Substitutions in a minibinder directed at ribosomal RNA small subunit methyltransferase G

The target was ribosomal RNA small subunit methyltransferase G from Nitrosomonas europaea.

Target sequence: MNLEKQLHDGLKAIPELSADTGHLCSRLLRYIELIAKWNSTHNLTSVRNPESMITRHMLDSLVILPHVSGPGIVDVGSGAGFPGIPVALARPEWQVTLVESNQKKAAFLLQAVLELGLPNISVKQGRVEKIKLENKVDTVVSRAFSSLERFMSLSKHLSENDSDHCRFIAMKGEFPDMELMQLSSEFVVEKIVAVTVPGLKAKRHLVVIRYQPG

Starting binder sequence: MSPNEKVLEILKGSTGDPSHEKMIAVMGQLAEKFKDYAKKGKNGELSDDDVAFLEEAMEDTKKRVDALSKRVSDPAQKEALEFLREFLKSL

This is the structural model for those sequences.
Amino acid sequence: MNLEKQLHDGLKAIPELSADTGHLCSRLLRYIELIAKWNSTHNLTSVRNPESMITRHMLDSLVILPHVSGPGIVDVGSGAGFPGIPVALARPEWQVTLVESNQKKAAFLLQAVLELGLPNISVKQGRVEKIKLENKVDTVVSRAFSSLERFMSLSKHLSENDSDHCRFIAMKGEFPDMELMQLSSEFVVEKIVAVTVPGLKAKRHLVVIRYQPG
Amino acid sequence: MSPNEKVLEILKGSTGDPSHEKMIAVMGQLAEKFKDYAKKGKNGELSDDDVAFLEEAMEDTKKRVDALSKRVSDPAQKEALEFLREFLKSL
């Protein structure tokens, strides 16, 4: 299958994107090329096939958009930039902060911002619990964080300027029943959404959480 | 003063294109990481993968510093790019 056609068709299947697919498709293809270039020597992601990157990274990231409120986004444990970079590409008017503690991955993220021309991304290298942000945060998102309790306990301070407004979104594969049972009562689950990634059979869930101190 | 801090200090005087200012700031962050990598290289702490990453990223950043230098007119942005050019050359 032609990579451009596969990606374009997948983007059209996401309602939030159907009107803007051509330009976004072109930029996402450049991002795939960048990942492939750097992944050849650095193991940024175990997904090496460009066709698989379309479903497992690009579309997997973008299906969250109906559930993400901007303009202030934080991607915690961003890795190679998922979901933060696809979101920033799809929403150039949003400000996306990528938080990543690994030095090599943080350097790749800076390189991606530079090469793709993404003035709406800031990269913060460090442990999330030590990161201070001055701007209001509307959504904190994470794809590969190990548990809901750990995600929330380390990230809750990011909502300190407006805890009633800010939402935390955990991107999970399977329904996270054990993680939900372990979640502290100050972390209120507002909804759990099963999402379908175009062209991917794997299960995906979004857990939407609000921090409600005391 | 770290290369990132120096770039940010120079950019305080910028009245030029904000998107160029942002890219120059990113180049400053990258320059700081290249300094850290170069130090690890002198200590024998870099893997072959780390060396390949460093060489590719540094070469790309140098090219982008040169390219942006040709497009910016703001004096602070030019000064920051010249600092970056010399700093990257010194590594």

All structures and binding outcomes described here were predicted computationally, and none was measured.

Substitution of binder tyrosine 37 to methionine gave a predicted gain in affinity over the starting sequence. The tyrosine, in helix 2, had only grazed target Gln103 and Lys104, whereas methionine packed against both, perhaps because a flexible chain fitted beside them better than a rigid ring. This design became the template, the best so far and the basis for subsequent substitutions and comparisons.

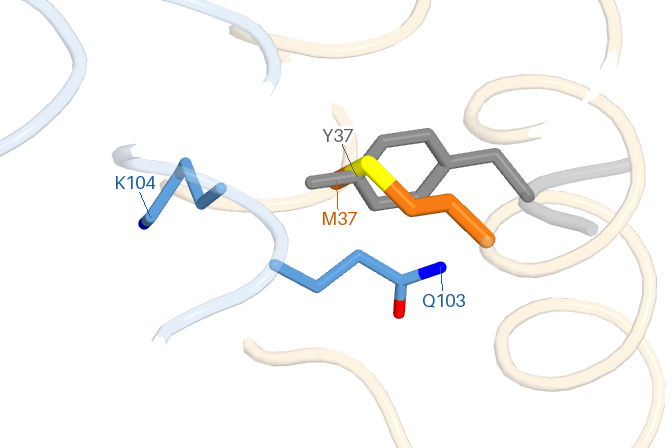
Tyrosine 37 (gray) to methionine (orange), with target Gln103 and Lys104 (blue). In every panel, a dashed line is a polar contact in that particular model; only those that persist from model to model count as bonds in the text.

Modelling suggested that leucine 30 to threonine hindered recognition of the target. From helix 2, the leucine had rested against target Ala107, Leu110 and Gln111, but threonine only skimmed Leu110, Gln111 and Leu114. The shorter, more polar side chain probably left this largely nonpolar patch underfilled. The template was retained.

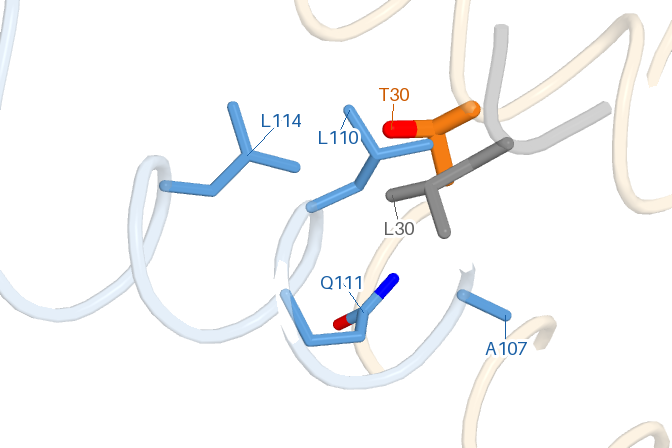
Leucine 30 to threonine, with target Ala107, Leu110, Gln111 and Leu114.

When phenylalanine 34 to threonine was introduced, the predicted complex was weaker, and the substitution was dropped. The ring had made only marginal contact with target Gln111, and threonine made no persistent contact. So small a difference hardly explained the result, although the ring may have helped support helix 2.

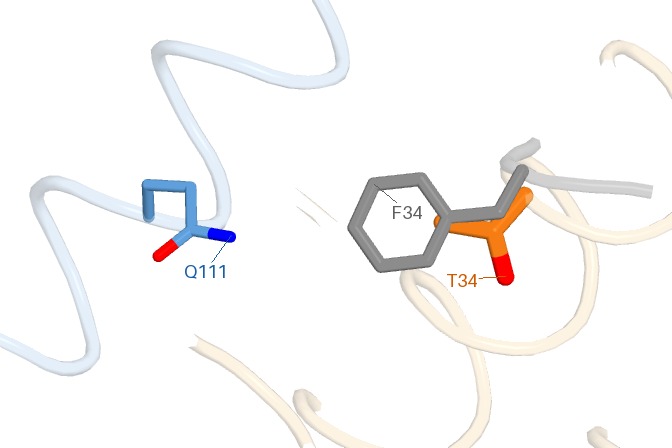
Phenylalanine 34 to threonine, with target Gln111.

The design combining histidine 20 to tyrosine with alanine 57 to leucine showed a large loss in predicted affinity. The binder shifted on the target, and the backbone hydrogen bond linking its position 57, in helix 3, to target Gln111 disappeared. Binder Lys22 also lost its hold on target Pro119 and Ile121, while the new tyrosine merely brushed target Leu114. The leucine may have fitted poorly, but its effect was not isolated. Neither substitution was kept.

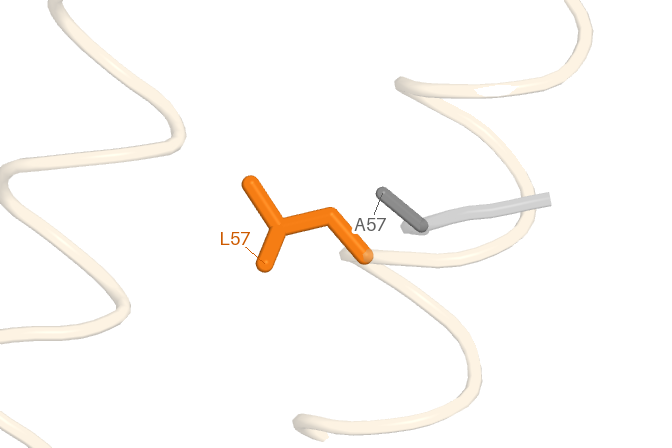
Alanine 57 to leucine, with the old binder superimposed on the new pose and no target residue near enough to draw.

Together, glutamine 29 to histidine and leucine 30 to serine were predicted to hinder recognition severely. In the template, Gln29 lay against target Leu110 and hydrogen-bonded to the backbone of target Val123, beside the patch covered by binder Leu30. The variant could not be placed reliably and was discarded. Loss of the hydrogen bond, the packing or both may have been responsible.

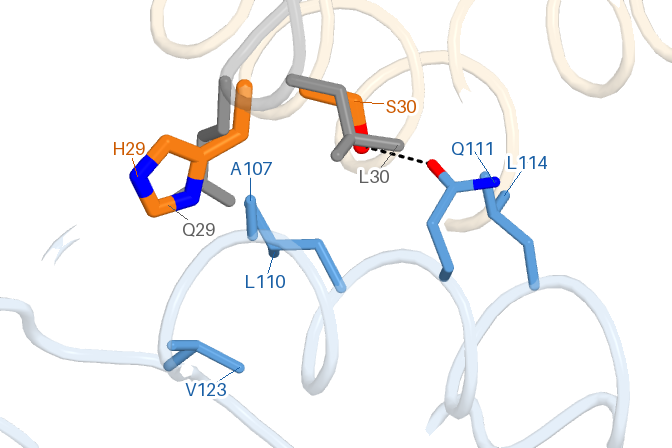
Glutamine 29 to histidine and leucine 30 to serine, with target Ala107, Leu110, Gln111, Leu114 and Val123.

With arginine 64 to isoleucine, the modelled complex was weaker, so the template stood. This helix 3 position still met target Leu114 but lost its packing and salt bridge with target Glu115. Binder Asp60 now lay near that glutamate, suggesting that repulsion between like charges added to the cost.

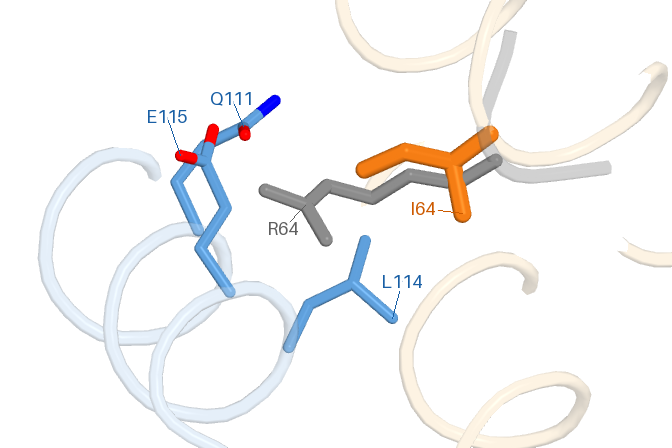
Arginine 64 to isoleucine, with target Gln111, Leu114 and Glu115.

Aspartate 49 to glutamate, paired with arginine 64 to histidine, produced essentially no change in predicted affinity. Either acid at position 49 of helix 3 made only glancing contact around target Thr41. Histidine gave up the salt bridge but stayed against target Leu114 and Glu115, which may have sufficed. The pair was not carried forward.

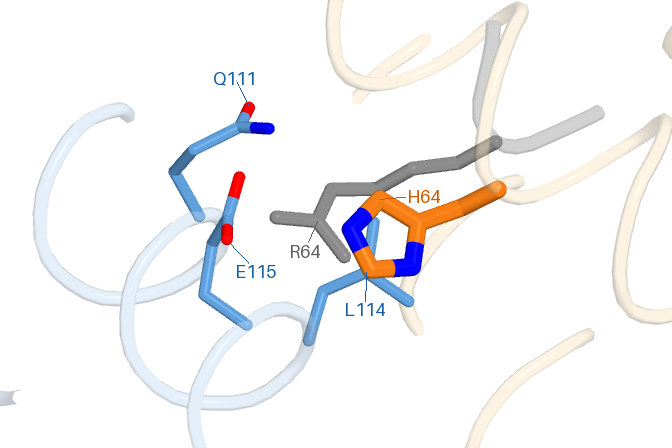
Arginine 64 to histidine, with target Gln111, Leu114 and Glu115.

The model indicated that methionine 27 to aspartate strongly impaired recognition. The methionine had reached from helix 2 to target Leu114, and the variant had no well-defined binding mode. A short, charged side chain would be expected to lose that hydrophobic contact and to resist burial. The template kept Met27.

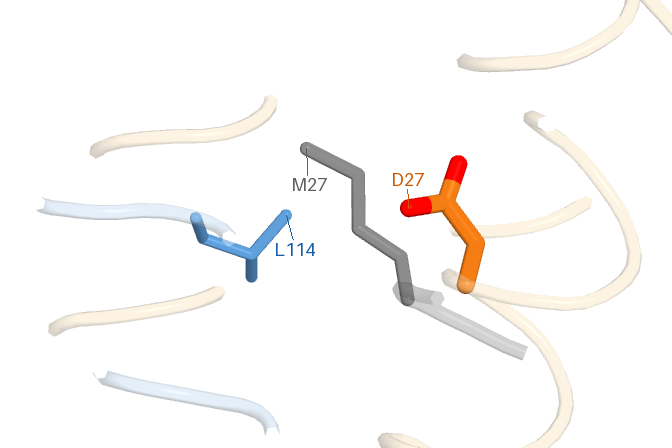
Methionine 27 to aspartate, superimposed on the template pose, with target Leu114.

When methionine 23 to tyrosine and lysine 33 to leucine were introduced together, the predicted complex was much weaker. In helix 2 of the template, the methionine contacted target Leu114, while the lysine ran along target Ala106, Leu110 and Gln125 and hydrogen-bonded to that glutamine. The variant's placement was too uncertain to show which change mattered, and both were set aside.

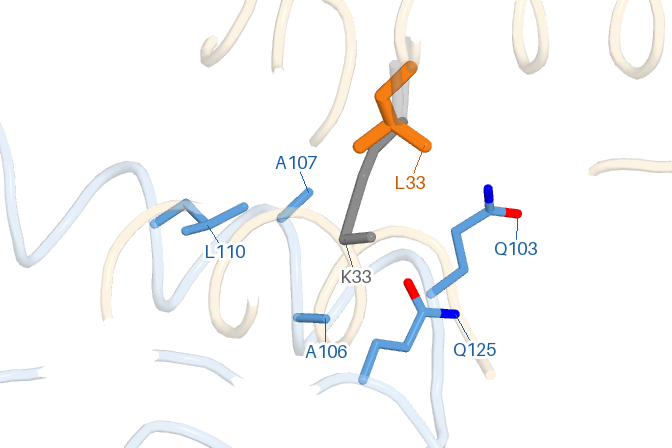
Lysine 33 to leucine, superimposed on the template pose, with target Gln103, Ala106, Ala107, Leu110 and Gln125.

Arginine 64 to histidine alone left computed affinity about the same and was not adopted. Packing against target Leu114 and Glu115 again survived without the salt bridge. Since isoleucine had lost contact with the glutamate and fared worse, a polar side chain touching both residues seemed more important than the ion pair itself.

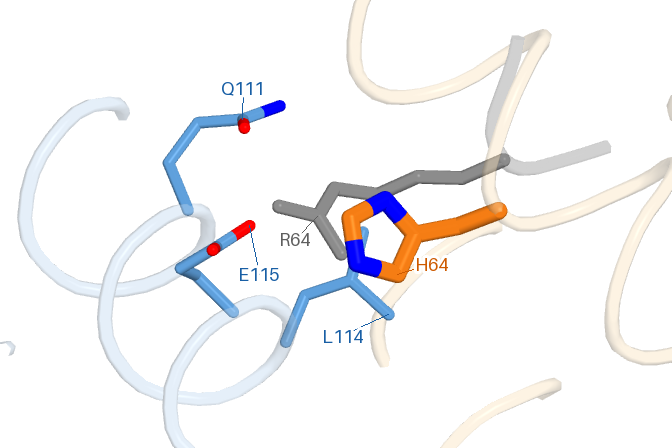
Arginine 64 to histidine, shown beside target Gln111, Leu114 and Glu115.

Valine 26 to histidine with glutamine 29 to tryptophan greatly hindered recognition in the model. The valine, in helix 2, had nestled against target Leu110 and Leu114, and the glutamine had bonded to the backbone of target Val123. No dependable arrangement emerged, possibly because the larger rings crowded this closely fitted region. Their separate effects were unresolved, and the template was unchanged.

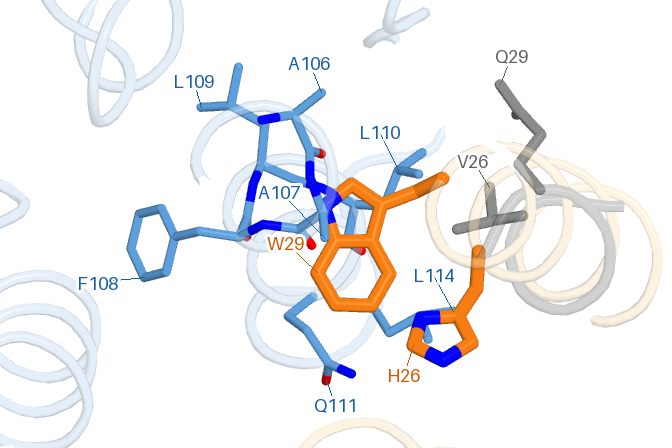
Valine 26 to histidine and glutamine 29 to tryptophan, superimposed on the template pose, with target Ala106 through Gln111 and Leu114.

On introduction of leucine 30 to arginine, the computed complex was far weaker. The binder's position became uncertain, and the design was rejected. A long, charged side chain presumably suited the surface around target Ala107 and Leu110 poorly. Taken with the threonine result, this pointed to a need for both the size and the nonpolar character of leucine.

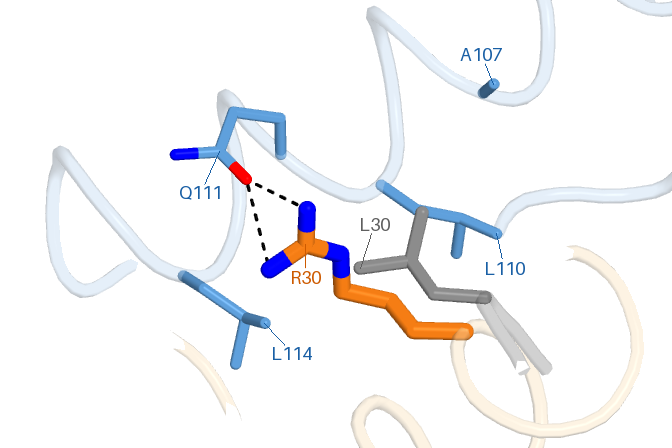
Leucine 30 to arginine, with target Ala107, Leu110, Gln111 and Leu114.

Lysine 33 to leucine on its own caused a large drop in predicted affinity and was not kept. No trustworthy pose was obtained, so this substitution could by itself have accounted for the earlier loss alongside binder Tyr23. Leucine could not supply the hydrogen bond to target Gln125, but whether that or its shape was responsible remained unclear.

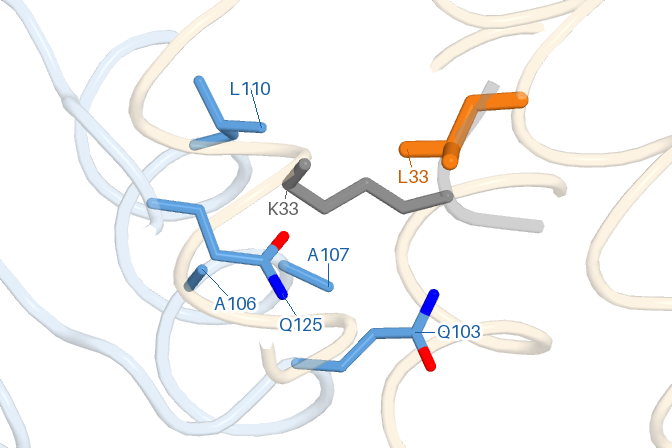
Lysine 33 to leucine, overlaid on the template pose, with target Gln103, Ala106, Ala107, Leu110 and Gln125.

Modelling suggested that serine 19 to phenylalanine greatly enhanced recognition. The serine, in helix 2, had made no lasting contact, whereas the ring lay against Gly117 and Pro119 in a target loop. Glycine leaves the backbone accessible and proline offers a nonpolar face, so the pair probably made a good seat for an aromatic ring. This design became the template.

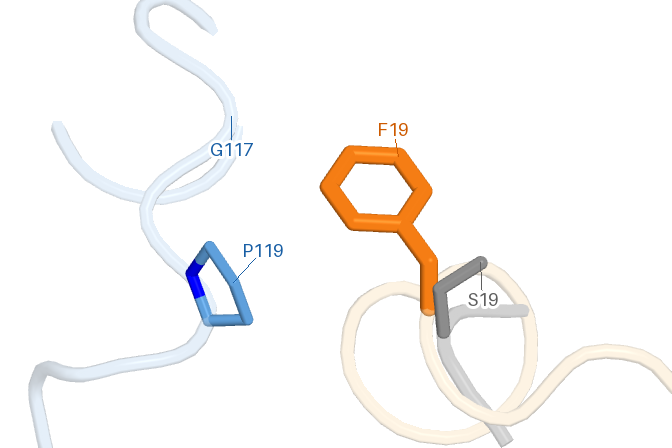
Serine 19 to phenylalanine, with target Gly117 and Pro119.

With glutamine 29 to valine, the predicted complex was much weaker. The variant could not be positioned with any certainty. A valine side chain could not reproduce the hydrogen bond to the backbone of target Val123 and might also have fallen short of target Leu110. The template retained Gln29.

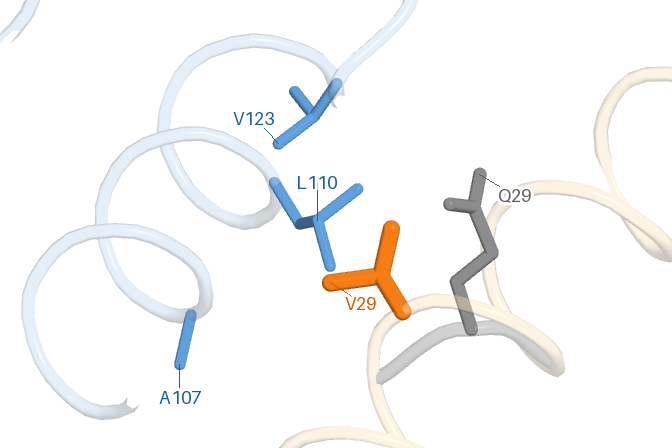
Glutamine 29 to valine, superimposed on the template pose, with target Ala107, Leu110 and Val123.

The design carrying histidine 20 to tyrosine and lysine 33 to isoleucine gained predicted affinity and became the template. Neither residue at binder position 20 engaged the target steadily. Isoleucine kept contact with target Ala106 and Ala107, added Gln103, and relinquished Leu110 and Gln125, so the lysine's hydrogen bond was dispensable here. Its branched shape may have suited the small alanines, but neither substitution was tested alone. The contrast with leucine at position 33 could have reflected shape or the presence of binder Phe19 and Tyr20.

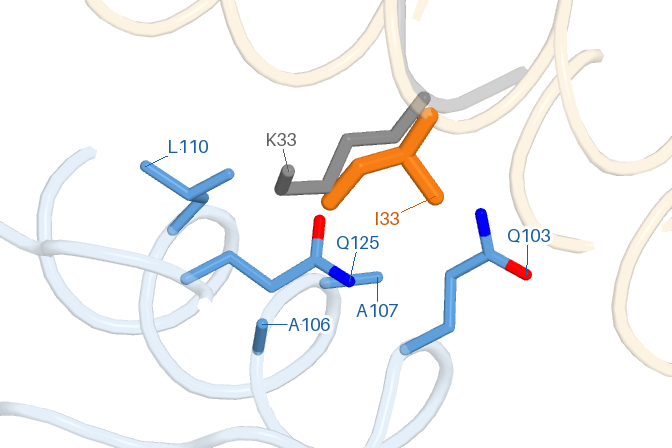
Lysine 33 to isoleucine, with target Gln103, Ala106, Ala107, Leu110 and Gln125.

Alanine 57 to glutamine had no appreciable effect on modelled recognition and was not adopted. Glutamine preserved the contact with target Trp38 and hydrogen-bonded to target Gln111, as did binder Thr61 and Arg64. These gains may have been offset by lost packing between binder Glu56 and target Trp38, and between binder Arg64 and target Glu115.

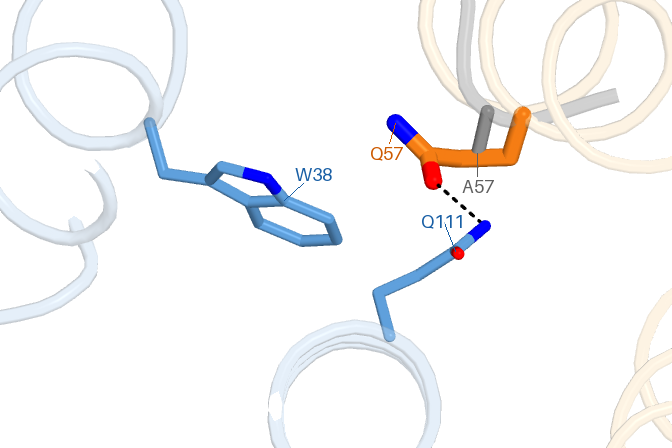
Alanine 57 to glutamine, with target Trp38 and Gln111.

When phenylalanine 19 to serine and methionine 23 to alanine were combined, the predicted complex was far weaker. Serine left target Gly117 and Pro119 without the ring, and alanine scarcely reached target Leu114. Binder Lys22 also lost its hydrogen bond to target Ser122. The result agreed with the earlier benefit of the phenylalanine, although the alanine's share was unknown. The template was kept.

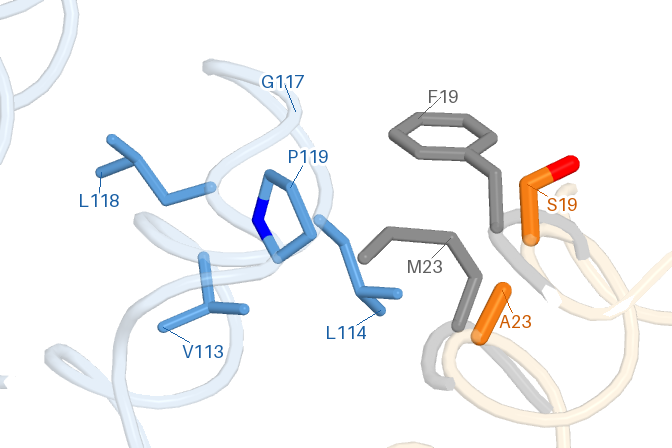
Phenylalanine 19 to serine and methionine 23 to alanine, with target Val113, Leu114, Gly117, Leu118 and Pro119.

The best design overall carried serine 19 to phenylalanine, histidine 20 to tyrosine, lysine 33 to isoleucine and tyrosine 37 to methionine. It was predicted to bind far better than the starting design, with a confidently modelled interface.

Final binder sequence: MSPNEKVLEILKGSTGDPFYEKMIAVMGQLAEIFKDMAKKGKNGELSDDDVAFLEEAMEDTKKRVDALSKRVSDPAQKEALEFLREFLKSL

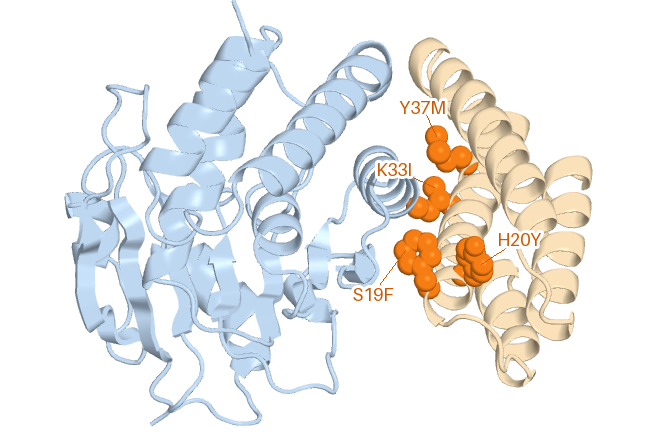
The final complex, with the target in pale blue, the binder in pale orange and side chains differing from the start as orange spheres.

The predictions favored a mostly hydrophobic face on binder helix 2. It comprised an aromatic ring at position 19 against target Gly117 and Pro119, methionines at 23 and 27 on target Leu114, and valine at 26 and leucine at 30 around target Leu110. Isoleucine at 33, assessed only alongside binder Tyr20, and a flexible methionine at 37 extended this face to target Gln103. Polar side chains bordered it, with binder Lys22 and Gln29 bonding to the target strand from Ile121 to Val123, and binder Lys40 to target Gln103.

On helix 3, the favored design paired Asp50 with target Lys104, set Phe53 against target His42, Lys104 and Ala107, and placed Glu56 and Ala57 on target Trp38. Position 57 also tolerated glutamine, though the added hydrogen bonds brought no predicted gain, and position 64 accepted arginine or histidine beside target Glu115. The predictions disfavored aspartate at 27, small polar or charged residues at 30, replacement of glutamine at 29, leucine at 33, threonine at 34, isoleucine at 64 and removal of the ring at 19.